The starting design is a 66-residue minibinder modelled against a bacterial histidine phosphatase family protein. All structures and binding effects described here are computed, and none has been measured.

Target sequence: MSEAAQPDEDRPRHRLILLRHAKSAWDQPELADHDRPLAPRGVRAAKSMGLFMAEQGLLPDLILCSSATRALDTLELAERKWSTSITAEIDRGLYLCGVEGFIRRLRQVETAPRSIMIIAHNPDLHDFGLSLLRPADMDSEGAIAMRRKYPTAALAVFDLDIPDWSALPDAPTGDLALFRTPKSLMAMAG

Starting design: MSDRRDDVFVLHIRKENGRTVYDAYDKDEGRGAPIATFAADDPTIAEVRAFYKEARAELRRRRRRR

The predicted pose of the binder on its target:
């Protein structure tokens, strides 16, 4: 059982980043859902979020990315401005896998990354983000916004008190470090 | 289930001399030459998708030979 972390406690922790793929296109109805590409607004949002992550020092050590075209497009566009090397695992199992699917996949990580980003889909990603909230965060602006909506290209960052990913418990929780949407990035710029 | 393994691969992306280099690896083999490599100065989304498709196809071919 982990204790609640203080905002000023700066010990190294395991960081989980949840990125919902950017807005997809529906103008090719003959395509399977798995293969739908991003819409132009989604392209811009993915680029903007990637730049935000670089500016804020939120670059993950490892990315777990759904094999769906819209998730792969989001990854490609987000990392374009990153100067660091990127390691990603492209995994069809993240395509609509549910909360338990994410937990099982995280436990299977064999390298020892300090931070992992998941790029995936609603409702599964939204449900996972909500399940990670601790009672102390429920009334934060980020948690309230997340409970209302997890838009395409939105980013949530959680800090977890675990010794490694294989030790992730069945109902994990973490401190919500931030929640940002493409709309909120525009408000910050202004 | 076996179809899920066919679609799982490790991707390394790095910047090298003004180029972006993509190396794909079979997760189960871990160490060795990449199963596919792609490099471009300013890759398009279409080129990157084509690379992913090639990497996935190569992974499936290698796993059938085992």
């Amino acid at each position: 059982m982990s204790e609640a972390a203080q905002p000023d406690e700066d010990r190294p922790r395991h960081r989980l980043i949840l990125l919902r793929h950017a807005k997809s296109a529906w103008d090719q109805p003959e395509l399977a859902d798995h293969d739908r590409p991003l819409a132009p607004r989604g392209v811009r949002a993915a680029k903007s979020m990637g730049l935000f992550m670089a500016e804020q020092g939120l670059l993950p050590d490892l990315i777990l990315c759904s094999s769906a075209t819209r998730a792969l497009d989001t990854l490609e566009l987000a990392e374009r401005k990153w100067s660091t090397s990127i390691t990603a695992e492209i995994d069809r199992g993240l395509y609509l896998c549910g909360v338990e699917g994410f937990i099982r996949r995280l436990r299977q990580v064999e390298t020892a990354p300090r931070s992992i980003m998941i790029i995936a889909h609603n409702p599964d990603l939204h449900d996972f983000g909500l399940s990670l909230l601790r009672p102390a965060d429920m009334d934060s602006e980020g948690a309230i916004a997340m409970r209302r909506k997890y838009p395409t290209a939105a980013l949530a960052v959680f800090d977890l008190d675990i010794p490694d990913w294989s030790a992730l418990p069945d109902a994990p929780t973490g401190d919500l470090a931030l929640f940002r949407t493409p709309k909120s990035l525009m408000a910050m710029a202004g | 289930m076996s179809d899920r393994r066919d679609d799982v691969f490790v991707l390394h992306i790095r910047k090298e001399n003004g180029r972006t280099v993509y190396d794909a690896y079979d997760k189960d083999e871990g160490r060795g030459a990449p199963i596919a490599t792609f490099a471009a100065d300013d890759p398009t989304i279409a080129e990157v998708r084509a690379f992913y498709k090639e990497a996935r196809a190569e992974l499936r071919r290698r796993r059938r030979r085992r």

The binder's first strand pairs with a target strand through backbone hydrogen bonds from Phe9, Leu11 and Ile13 to target Ile90, Ala88 and Ile86. Binder Lys15, Tyr22 and Asp42 reach Glu79, Glu76 and Arg80 on a neighbouring target helix. The binder's own helix rests against that helix, with Arg49 forming a salt bridge to target Asp73. Each design is compared with the running best, initially this one, and all substitutions are in the binder.

Modelling of Leu11→Asn/Asp42→Ser against the target places it far below the running best. Strand residue Leu11 lies against target Ala88 and Ile90, and loop residue Asp42 pairs with target Arg80. The design has no reliable bound pose. A polar amide on a hydrophobic patch and a missing charge are both plausible causes.

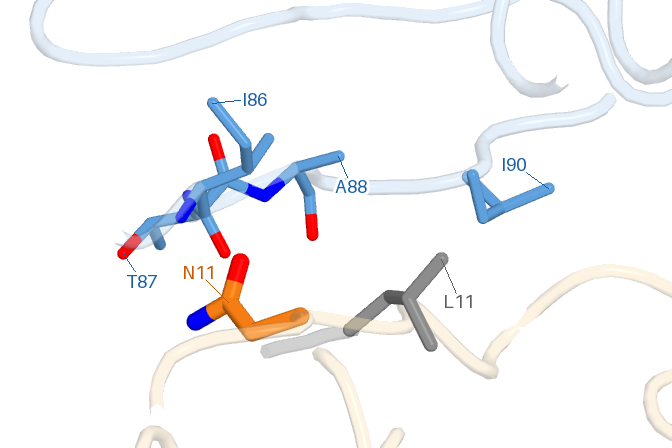
Leu11→Asn, laid onto the earlier design's pose, near target Ile86, Thr87, Ala88 and Ile90, with the old side chain gray, the new one orange and target residues blue. The close-ups each come from a single predicted structure, whose polar contacts are dashed; the description keeps to bonds found in a majority of the models.

The Ile13→Val/Ala40→Leu design shows a large loss of predicted affinity. Valine keeps isoleucine's backbone bond to target Ile86 and its contact with target Glu79. Position 40, in the third strand, has no consistent target contact with either side chain. The contacts do not explain the loss.

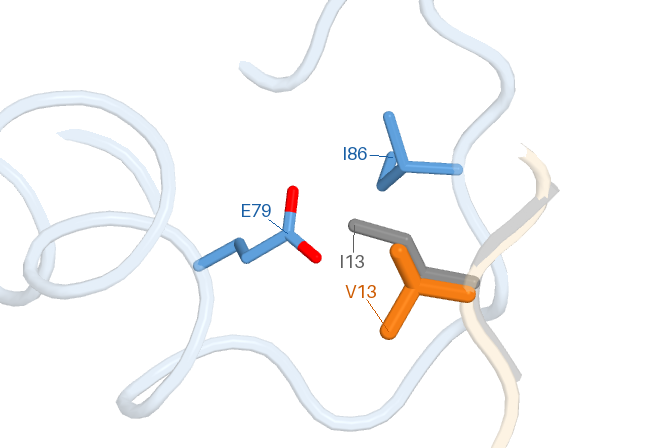
Ile13→Val with target Glu79 and Ile86.

What Arg4→Tyr/Lys27→Gln produces is weaker predicted binding. In the N-terminal loop, Tyr4 gains a contact with target Arg92 that arginine lacked. Loop residue Lys27 forms a salt bridge with target Glu89, whereas neutral glutamine only grazes it. The lost charge pair may outweigh the new contact.

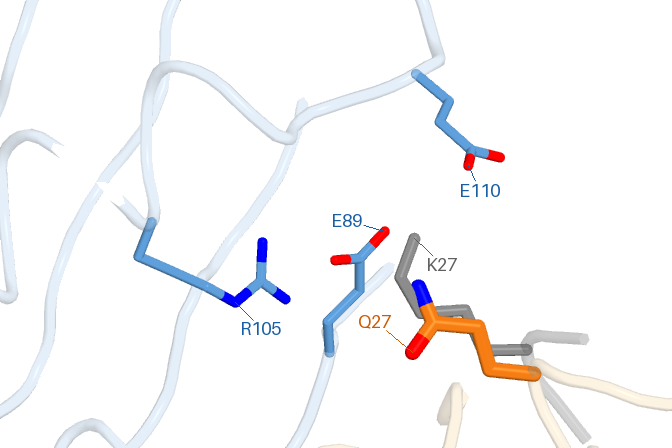
Lys27→Gln with target Glu89, Arg105 and Glu110.

Relative to the running best, Phe9→Arg/Tyr52→Leu is predicted to make a much poorer binder. Arg9 keeps the backbone bond to target Ile90 but loses the ring's packing against it, and Leu52 in the helix no longer reaches target Leu72. Binder Val8 and Leu11 also lose contacts, and Tyr22 switches from target Glu76 to Glu79. Removing two aromatic rings probably loosens the hydrophobic part of the interface.

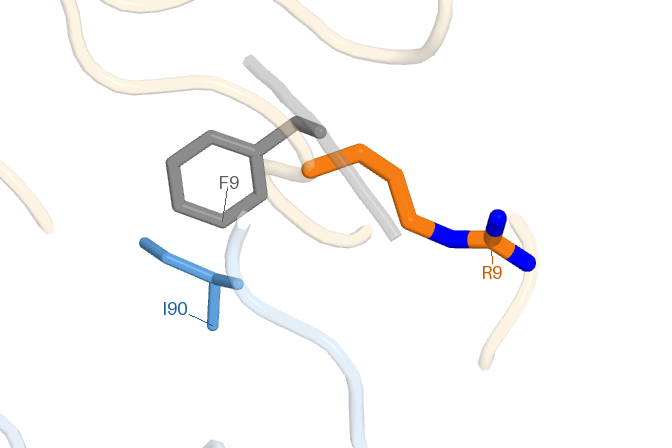
Phe9→Arg with target Ile90.

Should the binder carry Phe9→Glu/Arg60→Ala, its predicted affinity falls steeply. Alanine removes a positive charge from the helix close to target Arg92, which in principle relieves repulsion, but no dependable pose emerges. A carboxylate replacing the ring beside hydrophobic target Ile90 is the likelier cause.

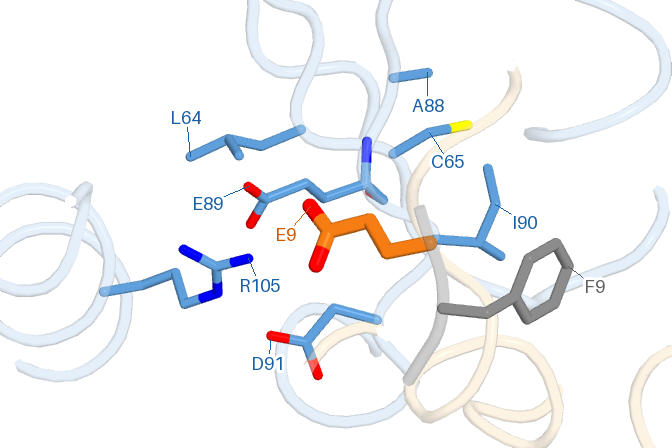
Phe9→Glu, laid onto the earlier design's pose, near target Ala88, Glu89, Ile90 and Asp91.

Modelling places Tyr22→Phe/Arg49→Lys far below the running best. Without its hydroxyl, the second-strand residue 22 cannot hydrogen-bond to target Glu76 and only brushes target Glu79. Lys49 preserves the salt bridge to target Asp73 but loses arginine's contact with target Thr69. Both substitutions are conservative, yet each removes an interaction, and either could matter.

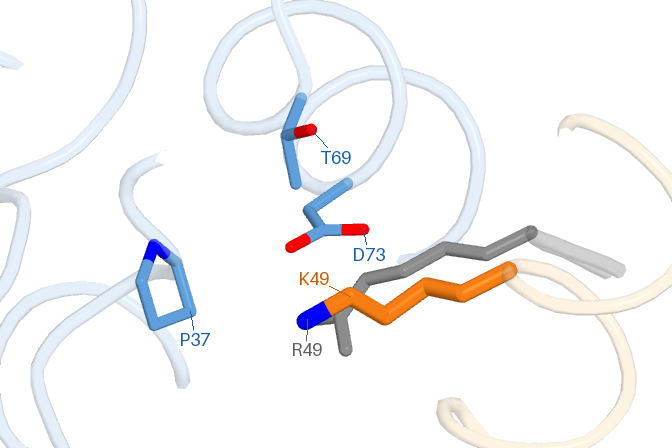
Arg49→Lys with target Pro37, Thr69 and Asp73.

His12→Leu/Ile13→Glu brings a large loss of predicted affinity, and the binder's placement becomes uncertain. His12 has only marginal contact with target Ile86 and Thr87, while Ile13 sits against target Glu79. Glutamate at 13 would bring two negative charges together, which may disrupt the strand pairing.

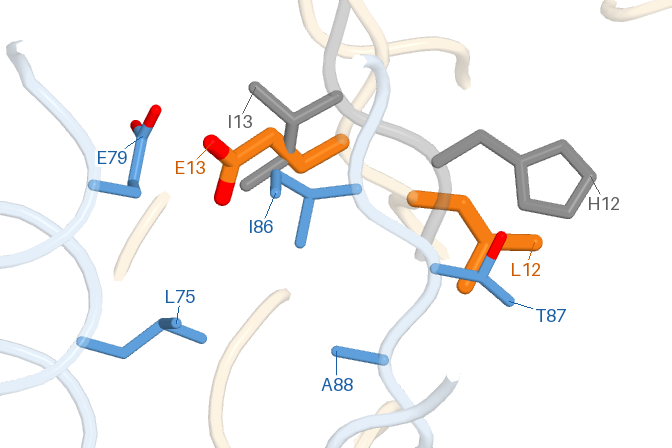
His12→Leu/Ile13→Glu, laid onto the earlier design's pose, near target Leu75, Glu79, Ile86, Thr87 and Ala88.

With Arg5→Ser/Lys15→Arg, the result is tighter predicted binding, and this design becomes the running best. Loop position 5 makes no lasting target contact before or after. On the first strand, Arg15 keeps lysine's salt bridge to target Glu79 and trades a hydrogen bond to the backbone of target Trp82 for bonds to the backbones of Glu79 and Arg80. Binder Tyr22 gains packing against target Glu76, while Leu11 loses it against target Ala88. The guanidinium group's multiple donors plausibly suit this helix end, although its effect is not isolated from that of Ser5.

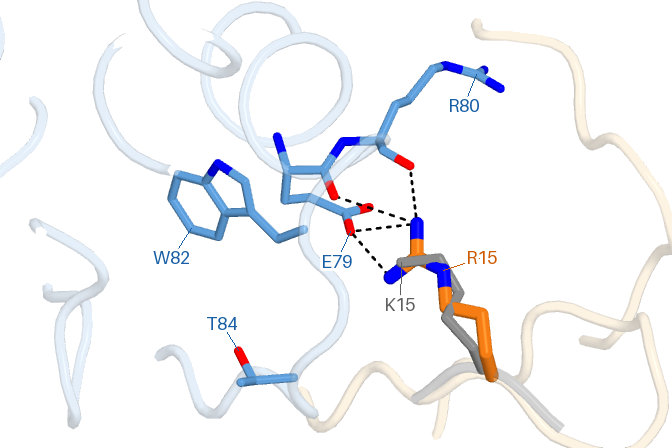
Lys15→Arg with target Glu79, Arg80, Trp82 and Thr84.

Compared with the new running best, His12→Gln/Ile45→Asp makes a poorer binder in the prediction. Gln12 gives up a contact with target Ser85. In the helix, Asp45 exchanges packing against target Asp73 and Leu77 for a salt bridge to target Arg80. Binder Arg15 shifts toward target Trp82, and Tyr22 loses its hydrogen bond to target Glu76. The new charge pair apparently does not compensate for these changes.

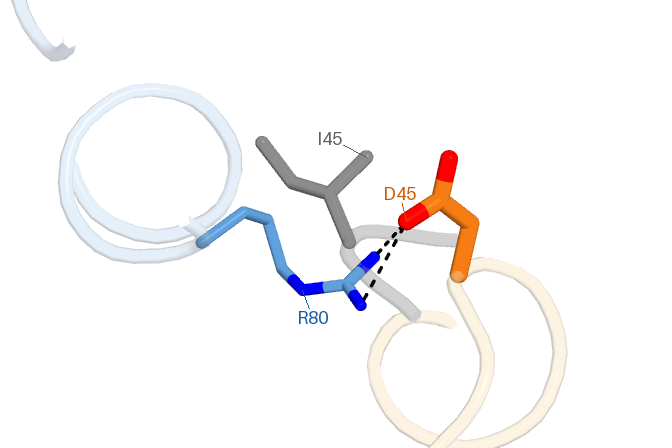
Ile45→Asp with target Arg80, the old binder laid onto the new pose.

If the binder carries Phe9→Tyr/Arg31→Phe, its expected affinity falls. Tyr9 retains both the backbone bond and the packing with target Ile90, and loop position 31 loses only a glancing contact with target Thr87. These small differences leave the decline unexplained.

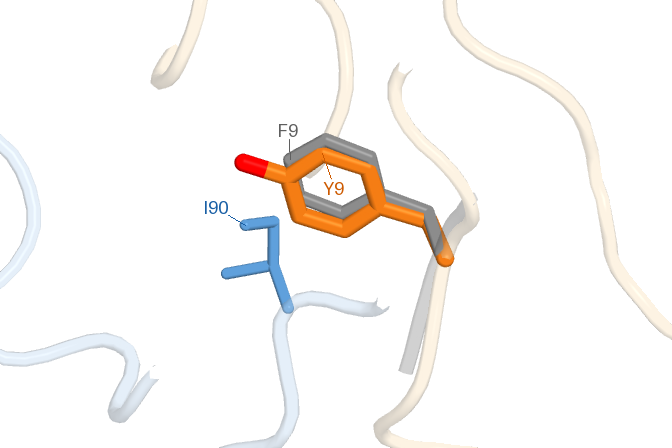
Phe9→Tyr with target Ile90.

Modelling of Phe9→His/Val10→Arg puts it far below the running best. Arg10 rests against target Thr87, which valine scarcely reached, and binder Asp7 swaps a backbone bond to target Arg92 for a salt bridge. His9 keeps the strand pairing but not the packing with target Ile90, suggesting that a smaller, polar ring covers this residue poorly.

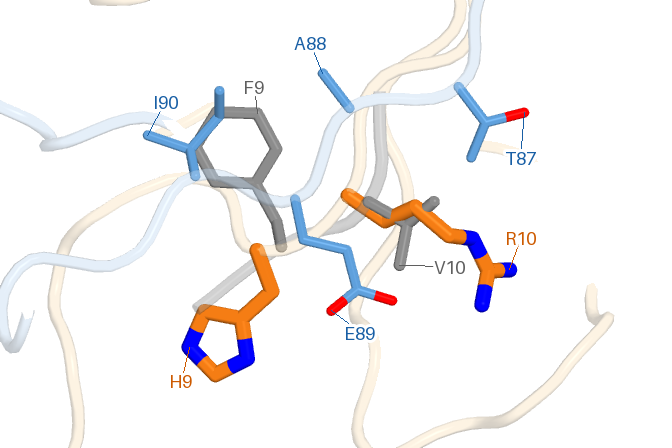
Phe9→His/Val10→Arg with target Thr87, Ala88, Glu89 and Ile90.

Val8→Ile/Thr44→Met gives a large loss of predicted affinity, with no well-defined pose. Val8 on the first strand lies against target Asp91, and loop residue Thr44 hardly meets target Arg80. Both replacements are larger, so crowding is possible, but the contacts cannot establish it.

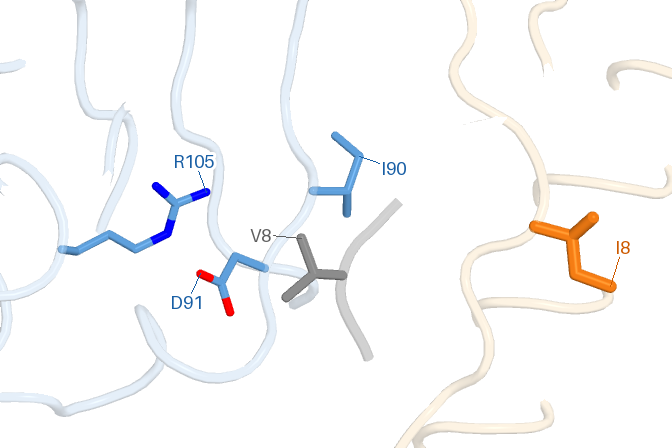
Val8→Ile, laid onto the earlier design's pose, near target Ile90, Asp91 and Arg105.

What Val10→Phe/Arg15→Ala yields is much weaker predicted binding. Phe10 gains packing against target Glu89, while binder Lys27 loses its own. Ala15 is too short and nonpolar to keep the salt bridge or the hydrogen bonds to target Glu79 and Arg80, which probably accounts for much of the decline.

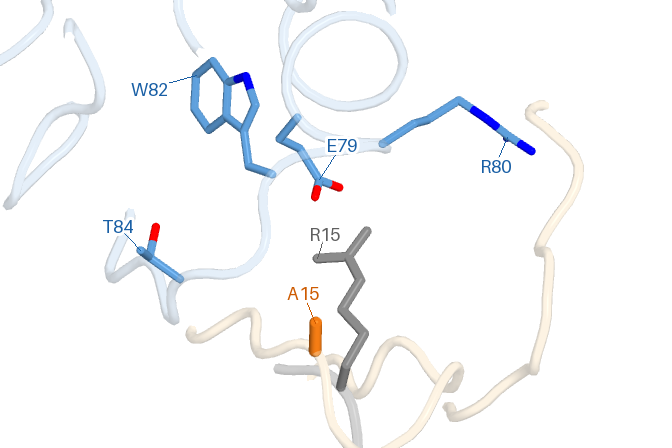
Arg15→Ala with target Glu79, Arg80, Trp82 and Thr84.

Relative to the running best, Arg15→Met/Val48→Asn makes a far poorer predicted binder. In the helix, Asn48 keeps valine's contact with target Glu76 and adds a hydrogen bond. Met15 is long but uncharged, and it loses all of arginine's target contacts. Together with the alanine design, this suggests that position 15 needs charge and hydrogen-bond donors as well as reach.

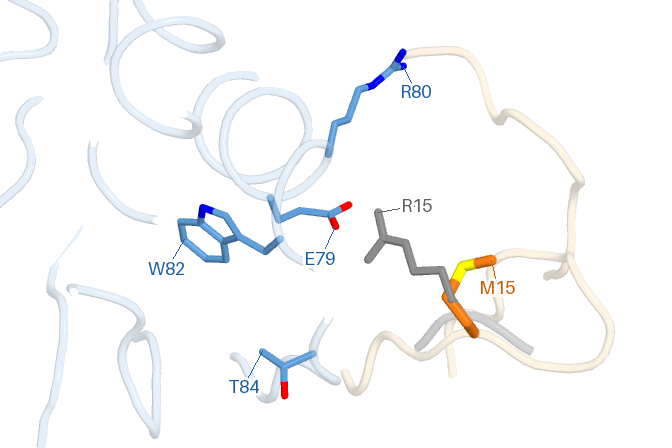
Arg15→Met with target Glu79, Arg80, Trp82 and Thr84.

Should the binder carry Asp3→Arg/Leu11→Val, its predicted affinity rises, and both substitutions join the running best. Loop position 3 remains without a stable target contact. Val11 keeps the backbone bond to target Ala88 but gives up leucine's contact with target Ile90, which binder Tyr52 now reaches. Binder His12 gains a hydrogen bond to target Thr87, and Ile45 shifts from target Leu77 to Glu76. Valine favors strands and, unlike asparagine, stays hydrophobic, so it may let the surfaces settle together. A contribution from Arg3 cannot be excluded.

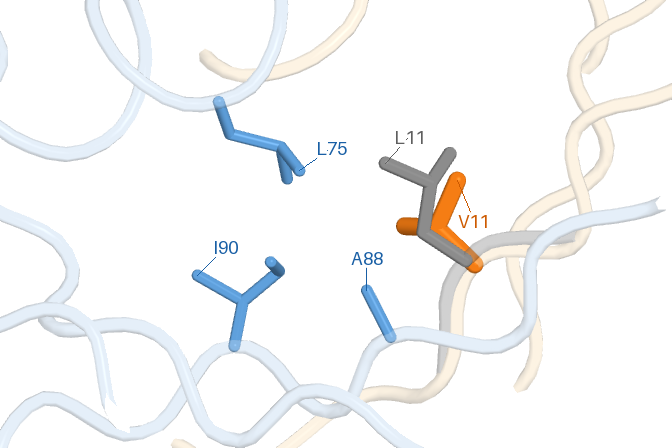
Leu11→Val with target Leu75, Ala88 and Ile90.

Modelling places Tyr25→Phe/Ile45→Leu about level with the running best, which is retained. Second-strand position 25 has no regular target contact in either form. Leu45 keeps the contacts with target Asp73 and Glu76 and adds Leu77, while binder Asp42 loses its salt bridge to target Arg80. The gains and losses may roughly cancel.

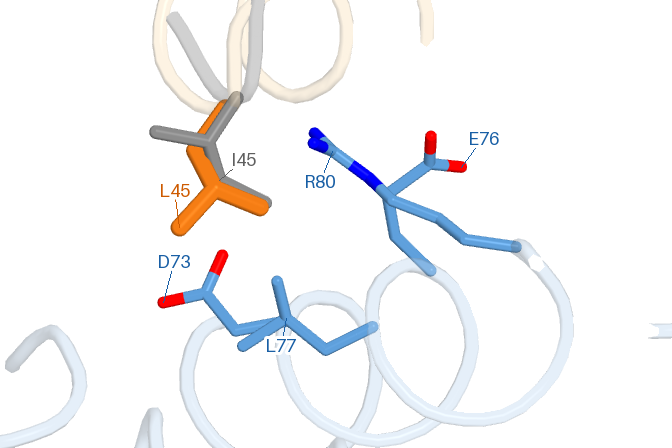
Ile45→Leu with target Asp73, Glu76, Leu77 and Arg80.

Arg4→Tyr/Tyr22→Asn leads to a loss of predicted affinity. Here position 4 makes no persistent target contact before or after. Asn22 is polar but seemingly too short to keep the hydrogen bond to target Glu76, the same bond that phenylalanine cannot make.

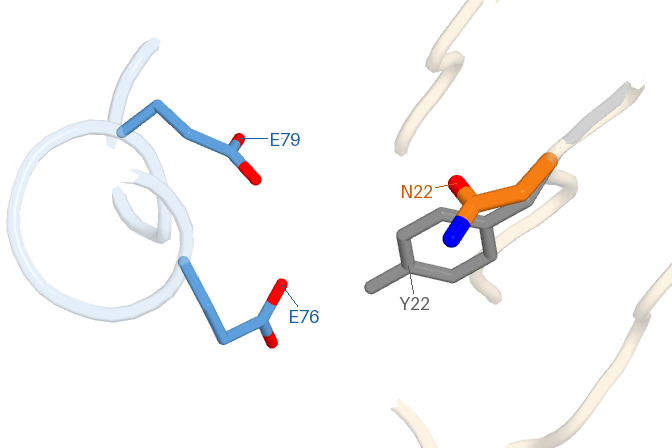
Tyr22→Asn with target Glu76 and Glu79.

The best design overall carries Asp3→Arg/Arg5→Ser/Leu11→Val/Lys15→Arg. It is predicted to bind better than the starting design, and its interface is modelled with confidence.

Final design: MSRRSDDVFVVHIRRENGRTVYDAYDKDEGRGAPIATFAADDPTIAEVRAFYKEARAELRRRRRRR

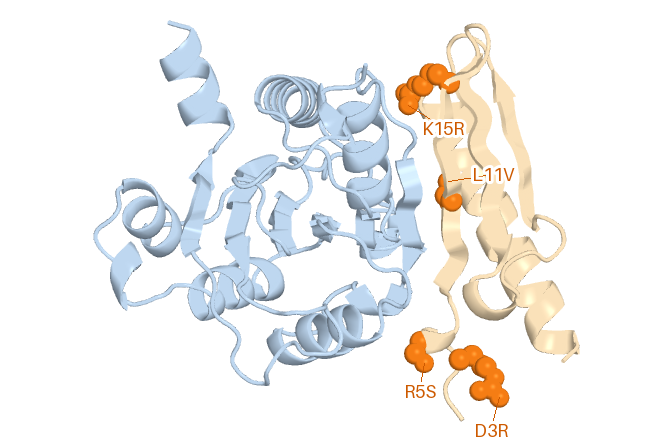
The final complex, with the target pale blue, the binder pale orange and side chains that differ from the start as orange spheres.

Because the substitutions come in pairs, preferences at single positions are inferences. The predictions favor a binder strand paired with target Ile86 to Ile90, carrying phenylalanine at 9 against target Ile90, a compact valine at 11 and isoleucine at 13. Along the target helix, they favor arginine at binder position 15 for Glu79 and the nearby backbone, tyrosine at 22 for Glu76, and isoleucine or leucine at 45. The best design also retains Lys27 beside target Glu89, Asp42 paired with target Arg80, Arg49 paired with target Asp73, and Tyr52 against target Leu72 and Ile90. The predictions argue against polar or charged side chains at 9, 11, 13 and 45, uncharged ones at 15, and any residue at 22 that cannot hydrogen-bond to target Glu76.